The target is 4-hydroxy-tetrahydrodipicolinate reductase from a Gammaproteobacteria bacterium: MKYAVIGKGKTGSHIIDLLKERKLSYGVFDSQNTITPEALKDYDVAICFVNAPTFRLLKPILVHSQIPLVIGTTGIEWDESLLSEIKEAKCRWIKSANFSIGINLINEILSNNFSKLKSIYPNYQFKIHEEHHEKKLDAPSGTALRFAEILDHPIEITHTREGDTLGIHSVSLITQDETLTITHKVNNRIVFAEGAVAATYLFNDLEPGIYEFETLINKNT

The starting design is a 91-residue minibinder: METVEVFATFPDGSTITAKVVIDDDDDDDEIRLEIDASVGPLSAESLEDLFDFAYEEYGDEPSSEALIDLAEEIIKAAFEEEAEIGIKLDD

Predicted complex (target, then binder):
Amino acid sequence: MKYAVIGKGKTGSHIIDLLKERKLSYGVFDSQNTITPEALKDYDVAICFVNAPTFRLLKPILVHSQIPLVIGTTGIEWDESLLSEIKEAKCRWIKSANFSIGINLINEILSNNFSKLKSIYPNYQFKIHEEHHEKKLDAPSGTALRFAEILDHPIEITHTREGDTLGIHSVSLITQDETLTITHKVNNRIVFAEGAVAATYLFNDLEPGIYEFETLINKNT
Amino acid sequence: METVEVFATFPDGSTITAKVVIDDDDDDDEIRLEIDASVGPLSAESLEDLFDFAYEEYGDEPSSEALIDLAEEIIKAAFEEEAEIGIKLDD
């Protein structure tokens, strides 16, 4: 399997380091290497961690190439029109707001276990808290917004911006008598690269469409 | 500030270069779109239609969203005209 790494930002650099360490075949598209439909034909899978405006510019080439694509870009509007476009073009895209395996396991737990509690215990309160470094501009984080989306519930989301914290996310289920909290902390950004590369092994039996990473890791576990 | 460059070379040898400058230093992304077309009237009708549509839709002061929409449509139109398209990212 040969990897196309699209963009050489913080996460892209960790993906390159991981692919190199694992002795996997790859190429990088950055300021030195132009992305063309022809160039993409040399690759089996692409991993893309760029900003949302840049992703929108890349989208026509990526759709045209039909390359299996792992997308870590946040801020994309995943509306019905886009979903239909990708399915009709016979593309297979896997996305996540956070490719950490730990976060995606939390998403699975929330999706499969906690969303059903609404019918049994309608008075549970949910709270979400996230903490990131001082220079993170978006709040709430994409990960926190995904938690809230999965729970489909009016939820207080709180945040702090402090120091050099790489990411801490907590989701709490609260009643008068008990509190259950699940917390995830990023110690090293390599976890995002590990998850993104792991996602590249999930394309083989996928029908055309756009998939959340957590739904795929649950399928065989 | 990031710059994404789009290059299109059409079958008759004509070229279009679009430079999209993305400034995300404030609350809203500020997008500037620069287009340079050279040599011949290749897809002049298609490009003229796109510019007419953009002018009617967005007027004199297009939003950043509108500029990205236009850039996407230019890339799609270039594909329909069988242009060779490349995109060059910033570091």
């Amino acid at each position: 399997m040969k990897y196309a790494v699209i963009g050489k930002g913080k996460t892209g650099s960790h993906i390159i380091d991981l692919l190199k360490e694992r002795k996997l075949s790859y190429g990088v598209f950055d300021s030195q290497n132009t992305i063309t439909p022809e160039a993409l034909k040399d690759y089996d899978v692409a991993i893309c961690f760029v900003n949302a405006p840049t992703f929108r510019l890349l989208k026509p080439i990526l759709v045209h190439s039909q390359i299996p694509l792992v997308i870590g870009t946040t801020g994309i509007e995943w509306d019905e029109s886009l979903l239909s476009e990708i399915k009709e073009a016979k593309c297979r895209w896997i996305k996540s707001a956070n490719f950490s395996i730990g976060i995606n396991l939390i998403n699975e737990i929330l999706s499969n276990n906690f969303s059903k509690l609404k019918s049994i215990y309608p008075n549970y309160q949910f709270k979400i808290h996230e903490e990131h470094h001082e220079k993170k501009l978006d709040a709430p984080s994409g990960t926190a917004l995904r938690f809230a989306e999965i729970l489909d519930h009016p939820i207080e989301i709180t945040h702090t911006r402090e120091g050099d914290t790489l990411g801490i996310h907590s989701v709490s289920l609260i009643t008068q008598d008990e509190t259950l909290t699940i917390t995830h902390k990023v110690n090293n950004r390599i976890v995002f690269a590990e998850g993104a590369v792991a996602a590249t092994y999930l394309f083989n039996d996928l029908e055309p469409g756009i998939y959340e990473f957590e739904t795929l890791i649950n399928k065989n576990t | 500030m990031e710059t994404v460059e789009v290059f299109a070379t059409f079958p008759d040898g004509s070229t279009i270069t679009a430079k999209v400058v993305i400034d995300d230093d404030d609350d809203d992304d500020e997008i500037r779109l620069e287009i340079d077309a050279s040599v011949g009237p290749l897809s002049a009708e298609s490009l003229e239609d796109l510019f007419d549509f953009a002018y009617e839709e967005y007027g004199d002061e297009p939003s950043s969203e509108a500029l990205i929409d236009l850039a996407e449509e230019i890339i799609k139109a270039a594909f329909e005209e069988e242009a060779e398209i490349g995109i060059k990212l910033d570091d």

The site centres on a helical stretch of the target, from Pro53 to His64, where hydrophobic Leu57, Leu58, Pro60 and Ile61 lie near positively charged Arg56 and Lys59. The binder covers it with its second helix and several strands, and its fourth strand makes backbone hydrogen bonds to target loop residues Ser31 and Ile35.

However plausible, all structures and binding effects here are predictions, not measurements. Each variant edits the incumbent, the best binder so far.

## Variant 1

Binder strand residues Ile22, Ile87 and loop residue Asp91 touch the target at Pro53; at Ile35, Leu58 and Ile61; and at Ser31, respectively. What does I22M+I87M+D91Y do?

Predicted binding is greatly reduced, and the starting design stays. The variant cannot be placed reliably on the target. Flexible methionines may fit less snugly than isoleucines, but no single edit can be blamed.

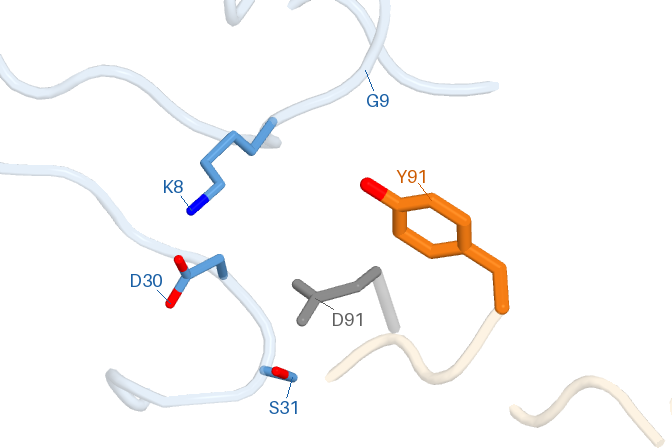
D91Y is overlaid on the incumbent's pose near target Asp30 and Ser31, with the old side chain gray, the new one orange and target residues blue. Dashes in these pictures mark polar contacts in a single prediction; the discussion ignores those that don't recur across predictions.

## Variant 2

Phe79, in the binder's second helix, rests against target Pro37, Pro60, Ile61 and His64. How does F79L fare?

It outperforms the start in silico and becomes the incumbent. Leucine keeps all those partners except target Pro37, which binder Ile85 takes up in exchange for target Ile61. A smaller hydrophobic side chain probably lets the surfaces settle together more comfortably.

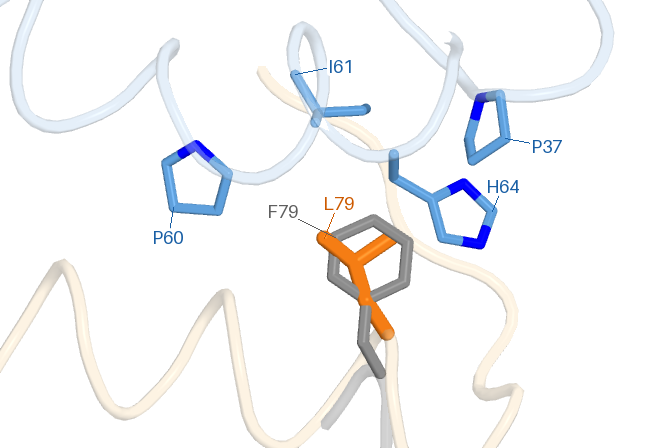
F79L is shown with target Pro37, Pro60, Ile61 and His64.

## Variant 3

The binder's helical Ile68 touches target Arg56 and Leu57, while on its fourth strand Ile85 meets target Pro37 and Asp90 grazes target Ser31. What follows from I68V+I85F+D90N?

Predicted affinity is lower, so the edits are dropped. Binder Phe85 adds target Ile61, but binder Val68 no longer reaches target Leu57. The lost central packing may outweigh the addition.

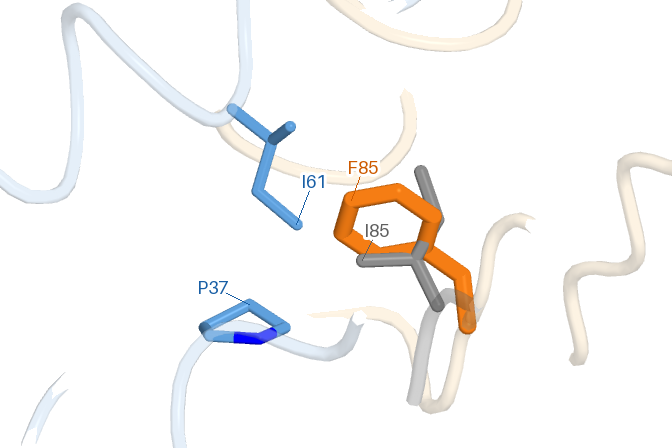
I85F is shown with target Pro37 and Ile61.

## Variant 4

Binder Glu2, on the first strand, hydrogen-bonds to target Asn51, and the binder's helical Asp69 forms a salt bridge with target Arg56. Binder Ala37, on the third strand, has no lasting contact. How does E2Q+A37Y+D69Q compare?

This is a predicted gain, and all three edits are carried forward. Binder Gln2 lies against target Thr54, as binder Ile22 now does too. Binder Gln69 only brushes target Arg56, and binder Tyr37 finds no partner. The lost bridge seems dispensable, though the credit cannot be divided among the edits.

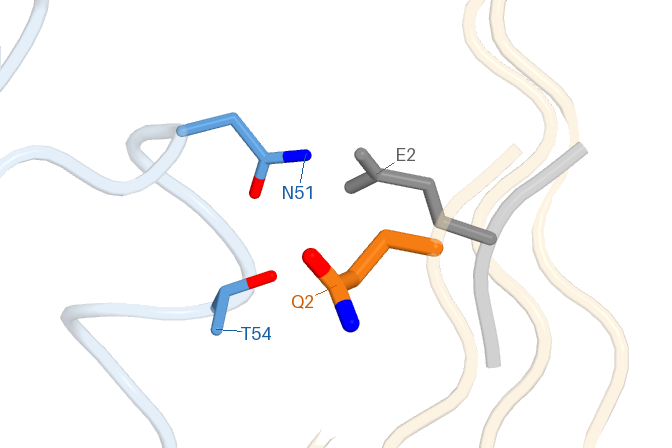
E2Q is shown with target Asn51 and Thr54.

## Variant 5

Binder Gln69 skims target Arg56, binder Leu79 covers target Pro60, Ile61 and His64, and Lys88 on the binder's fourth strand touches target Ser31. What happens with Q69Y+L79Y+K88Y?

The set is predicted to weaken binding greatly and is discarded. The tyrosines keep the same partners, but binder Glu72 loses its salt bridge to target Lys59, and binder Lys76 leaves target Pro60. Crowding at binder position 79 would fit the earlier preference for leucine over phenylalanine.

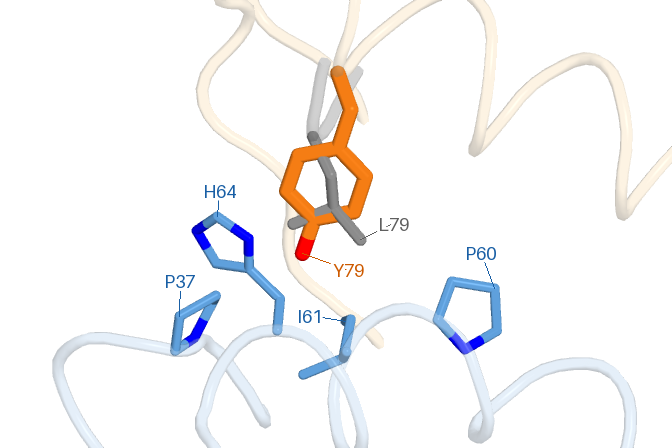
L79Y is shown with target Pro37, Pro60, Ile61 and His64.

## Variant 6

Ile22, on the binder's second strand, sits against target Pro53 and Thr54. What is the effect of I22W?

The variant underperforms in silico, so isoleucine stays. Tryptophan retains only target Pro53, while binder Gln2 loses target Thr54 and binder Ile68 loses target Leu57. The large ring probably pushes neighbouring contacts apart.

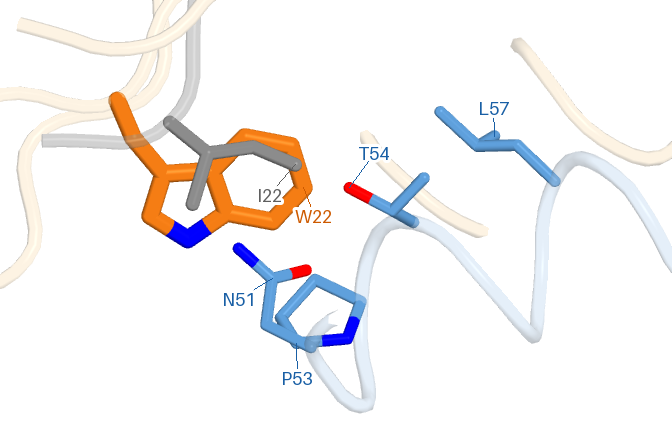
I22W is shown with target Asn51, Pro53, Thr54 and Leu57.

## Variant 7

The binder's helical Glu65 forms a salt bridge with target Arg56, and its Ile85 and Lys88 touch target Pro37 and Ser31, respectively. Where does E65D+I85S+K88Q lead?

It brings a large predicted loss and is set aside, with no dependable model of the complex. Shorter aspartate may reach the arginine poorly, and serine offers little hydrophobic surface, but neither idea is tested alone.

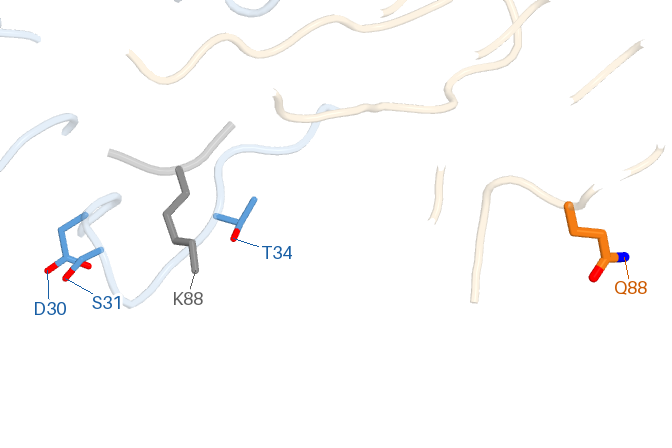
K88Q is overlaid on the incumbent's pose beside target Asp30, Ser31 and Thr34.

## Variant 8

Asp24, on the binder's second strand, grazes target Asn51, while its third-strand Asp29 and helical Ala66 make no stable contact. What does D24P+D29Y+A66Q do?

Predicted binding is improved, making this the incumbent. Binder Tyr29 now lies against target Asn51 and Pro53, while the other new residues have no steady partner. Aromatic rings pack well against proline, a plausible explanation, although removing two negative charges or stiffening the backbone could also contribute.

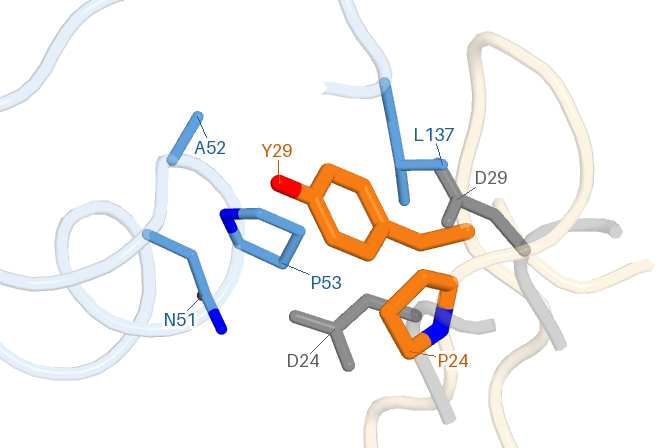
D29Y and D24P are shown with target Asn51, Ala52, Pro53 and Leu137.

## Variant 9

Ser63 lies in a binder loop without a lasting target contact. How does S63T fare?

Predicted binding is essentially unchanged, and the incumbent stays. Threonine also finds no partner, so its extra methyl group probably matters little.

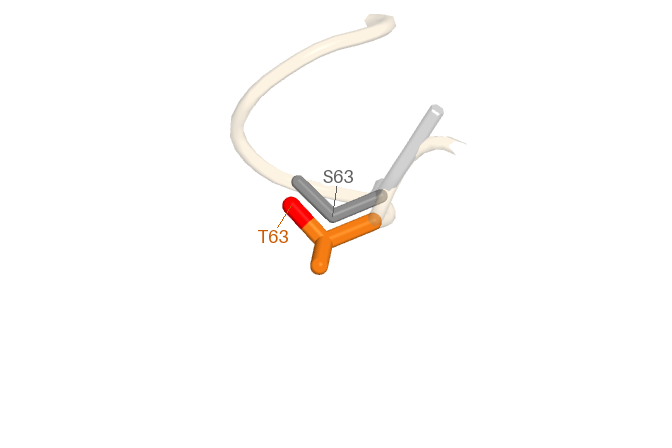
S63T is shown with no target residue close enough to draw.

## Variant 10

The binder's helical Glu72 forms a salt bridge with target Arg56, its Asp90 touches target Ser31, and its third-strand Glu34 has no steady partner. What comes of E34D+E72I+D90S?

Predicted affinity is about the same, and the edits are not kept. Binder Ile72 rests against target Arg56 and Leu57, while contacts at the other two positions are as before. New packing may offset the lost bridge.

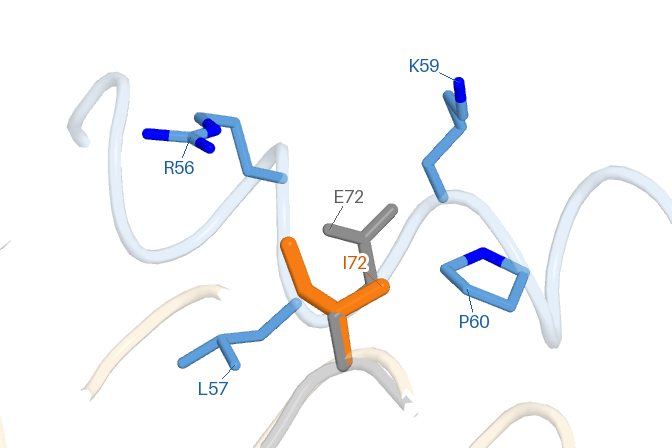
E72I is shown with target Arg56, Leu57, Lys59 and Pro60.

## Variant 11

In the incumbent, binder Glu72 still pairs with target Arg56. What does E72I do alone?

It performs on a par with the incumbent in silico, so glutamate remains. Isoleucine again meets target Arg56 and Leu57, supporting the inference that hydrophobic contact can replace this charge pair.

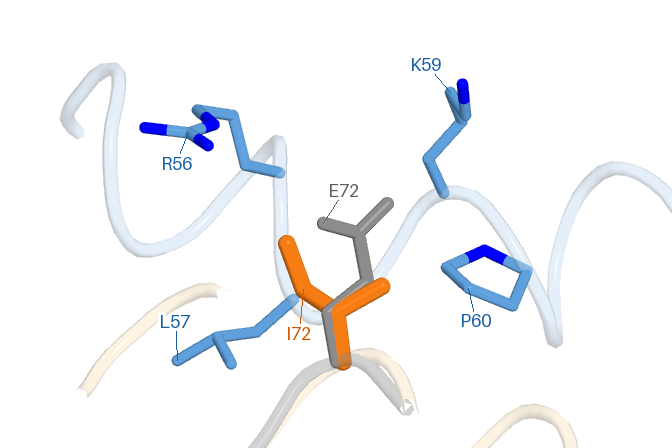
E72I alone is shown with target Arg56, Leu57, Lys59 and Pro60.

## Variant 12

Binder Glu72 pairs with target Arg56, and a turn further along, binder Ile75 covers target Leu57 and Pro60. Phe7, on the binder's first strand, has no stable target contact. How does F7E+E72R+I75N compare?

It underperforms by a wide margin in silico and is dropped, with no reliable bound arrangement. The new arginine may repel target Arg56, asparagine may suit the hydrophobic patch poorly, and losing phenylalanine could disturb the binder's fold.

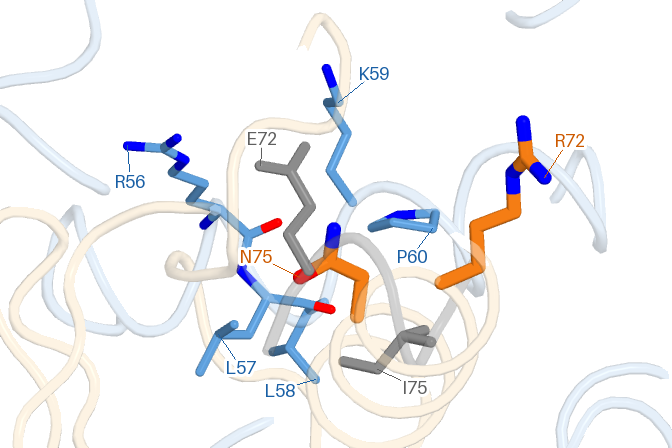
E72R and I75N are overlaid on the incumbent's pose near target Arg56, Leu57, Lys59 and Pro60.

## Variant 13

Binder Ile68 nestles against target Pro53, Arg56 and Leu57. What is the effect of I68L?

There is no appreciable predicted gain or loss, and isoleucine stays. Leucine reaches the same residues, suggesting that size matters more here than branching.

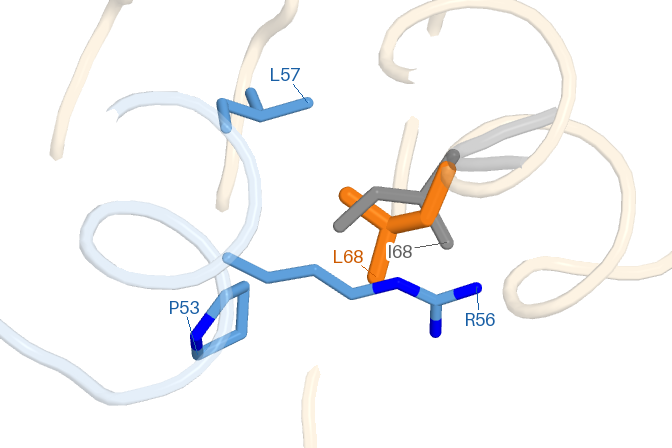
I68L is shown with target Pro53, Arg56 and Leu57.

## Variant 14

Binder Ile68 still meets target Pro53, Arg56 and Leu57, and binder Lys88 and Asp90 both touch target Ser31. What about I68L+K88R+D90S?

Predicted binding is again about unchanged, leaving the incumbent in place. All three positions keep their partners, so the contacts with target Ser31 appear to tolerate different polar side chains.

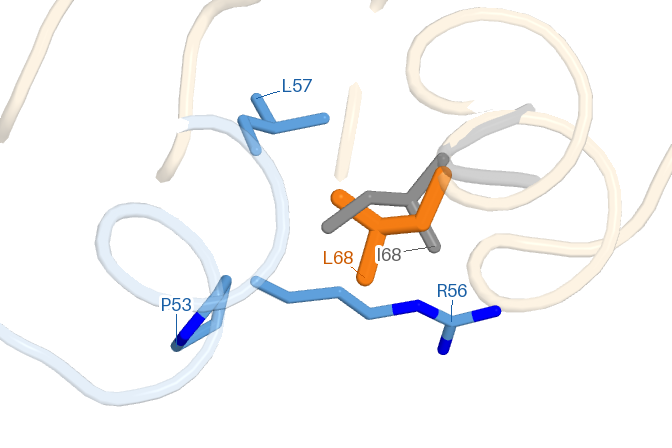
I68L is shown in this combination with target Pro53, Arg56 and Leu57.

## Variant 15

Binder Phe7 has no steady target partner, binder Ile22 touches target Pro53 and Thr54, and binder Glu72 pairs with target Arg56. What follows from F7A+I22V+E72K?

Predicted affinity is far lower, and the edits are discarded. No trustworthy placement emerges. As in variant 12, the binder gains a positive charge at position 72 while losing Phe7, so repulsion and a disturbed fold cannot be told apart. The shorter valine may also cost packing.

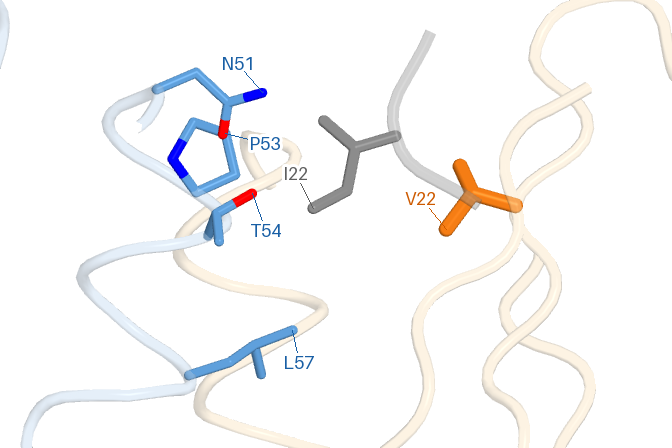
I22V is overlaid on the incumbent's pose near target Asn51, Pro53, Thr54 and Leu57.

## Variant 16

On the binder's strands, Val4 touches target Thr54 and Leu57, Tyr29 meets target Asn51 and Pro53, and Leu89 lies against target Ile35 and Leu58. How does V4L+Y29E+L89A fare?

The result is a large predicted loss, and the incumbent stays. Binder Leu4 keeps its partners, but binder Glu29 loses target Asn51, and binder Ala89 retains only the backbone hydrogen bond to target Ser31. Stripping packing from two separate patches is the likely cause.

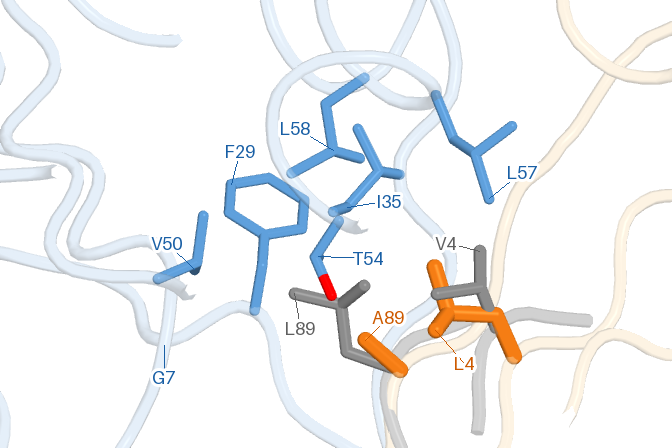
L89A and V4L are shown with target residues including Ile35, Thr54, Leu57 and Leu58.

## Variant 17

The binder's loop residue Asp27 has no lasting contact, its helical Ala71 brushes target Leu57, and its Asp90 touches target Ser31. What does D27E+A71F+D90Y do?

It is predicted to weaken binding and is not kept. Neither new ring finds another partner, and although some contacts form elsewhere, binder Tyr29 loses target Asn51 and binder Lys88 leaves target Ser31. These mixed changes do not clearly explain the result.

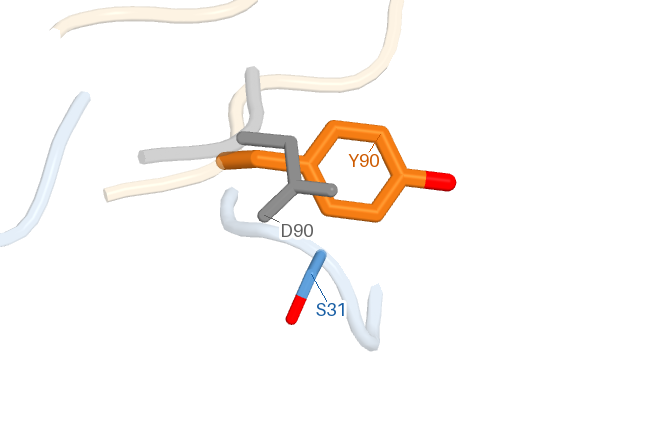
D90Y is shown with target Ser31.

## The final design and its lessons

The overall best is variant 8, which carries E2Q+D24P+D29Y+A37Y+A66Q+D69Q+F79L and far outperforms the start in silico.

Its sequence is: MQTVEVFATFPDGSTITAKVVIDPDDDDYEIRLEIDYSVGPLSAESLEDLFDFAYEEYGDEPSSEQLIQLAEEIIKAALEEEAEIGIKLDD

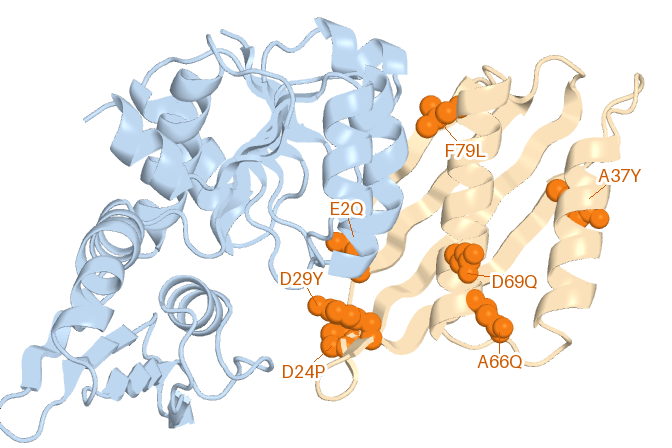
The final complex is shown with the target pale blue, the binder pale orange and side chains that differ from the start as orange spheres.

The predictions favor medium-sized hydrophobic side chains over the target's helical stretch, supplied by binder Val4, Val20, Ile22, Ile75, Leu79 and either isoleucine or leucine at position 68. Binder Tyr29 extends this cover to target Asn51 and Pro53. On the binder's fourth strand, Ile85, Ile87 and Leu89 add hydrophobic packing, and the last two also make backbone hydrogen bonds to the target's loop. Opposite target Arg56, the favored design keeps glutamate at binder positions 65 and 72, although isoleucine serves about equally at 72.

Single edits argue against tryptophan at binder position 22 and phenylalanine at 79. With less certainty, because the edits come in groups, the predictions also disfavor a positive charge at binder position 72, small or polar replacements at 75, 85 and 89, and the removal of binder Phe7 or Tyr29.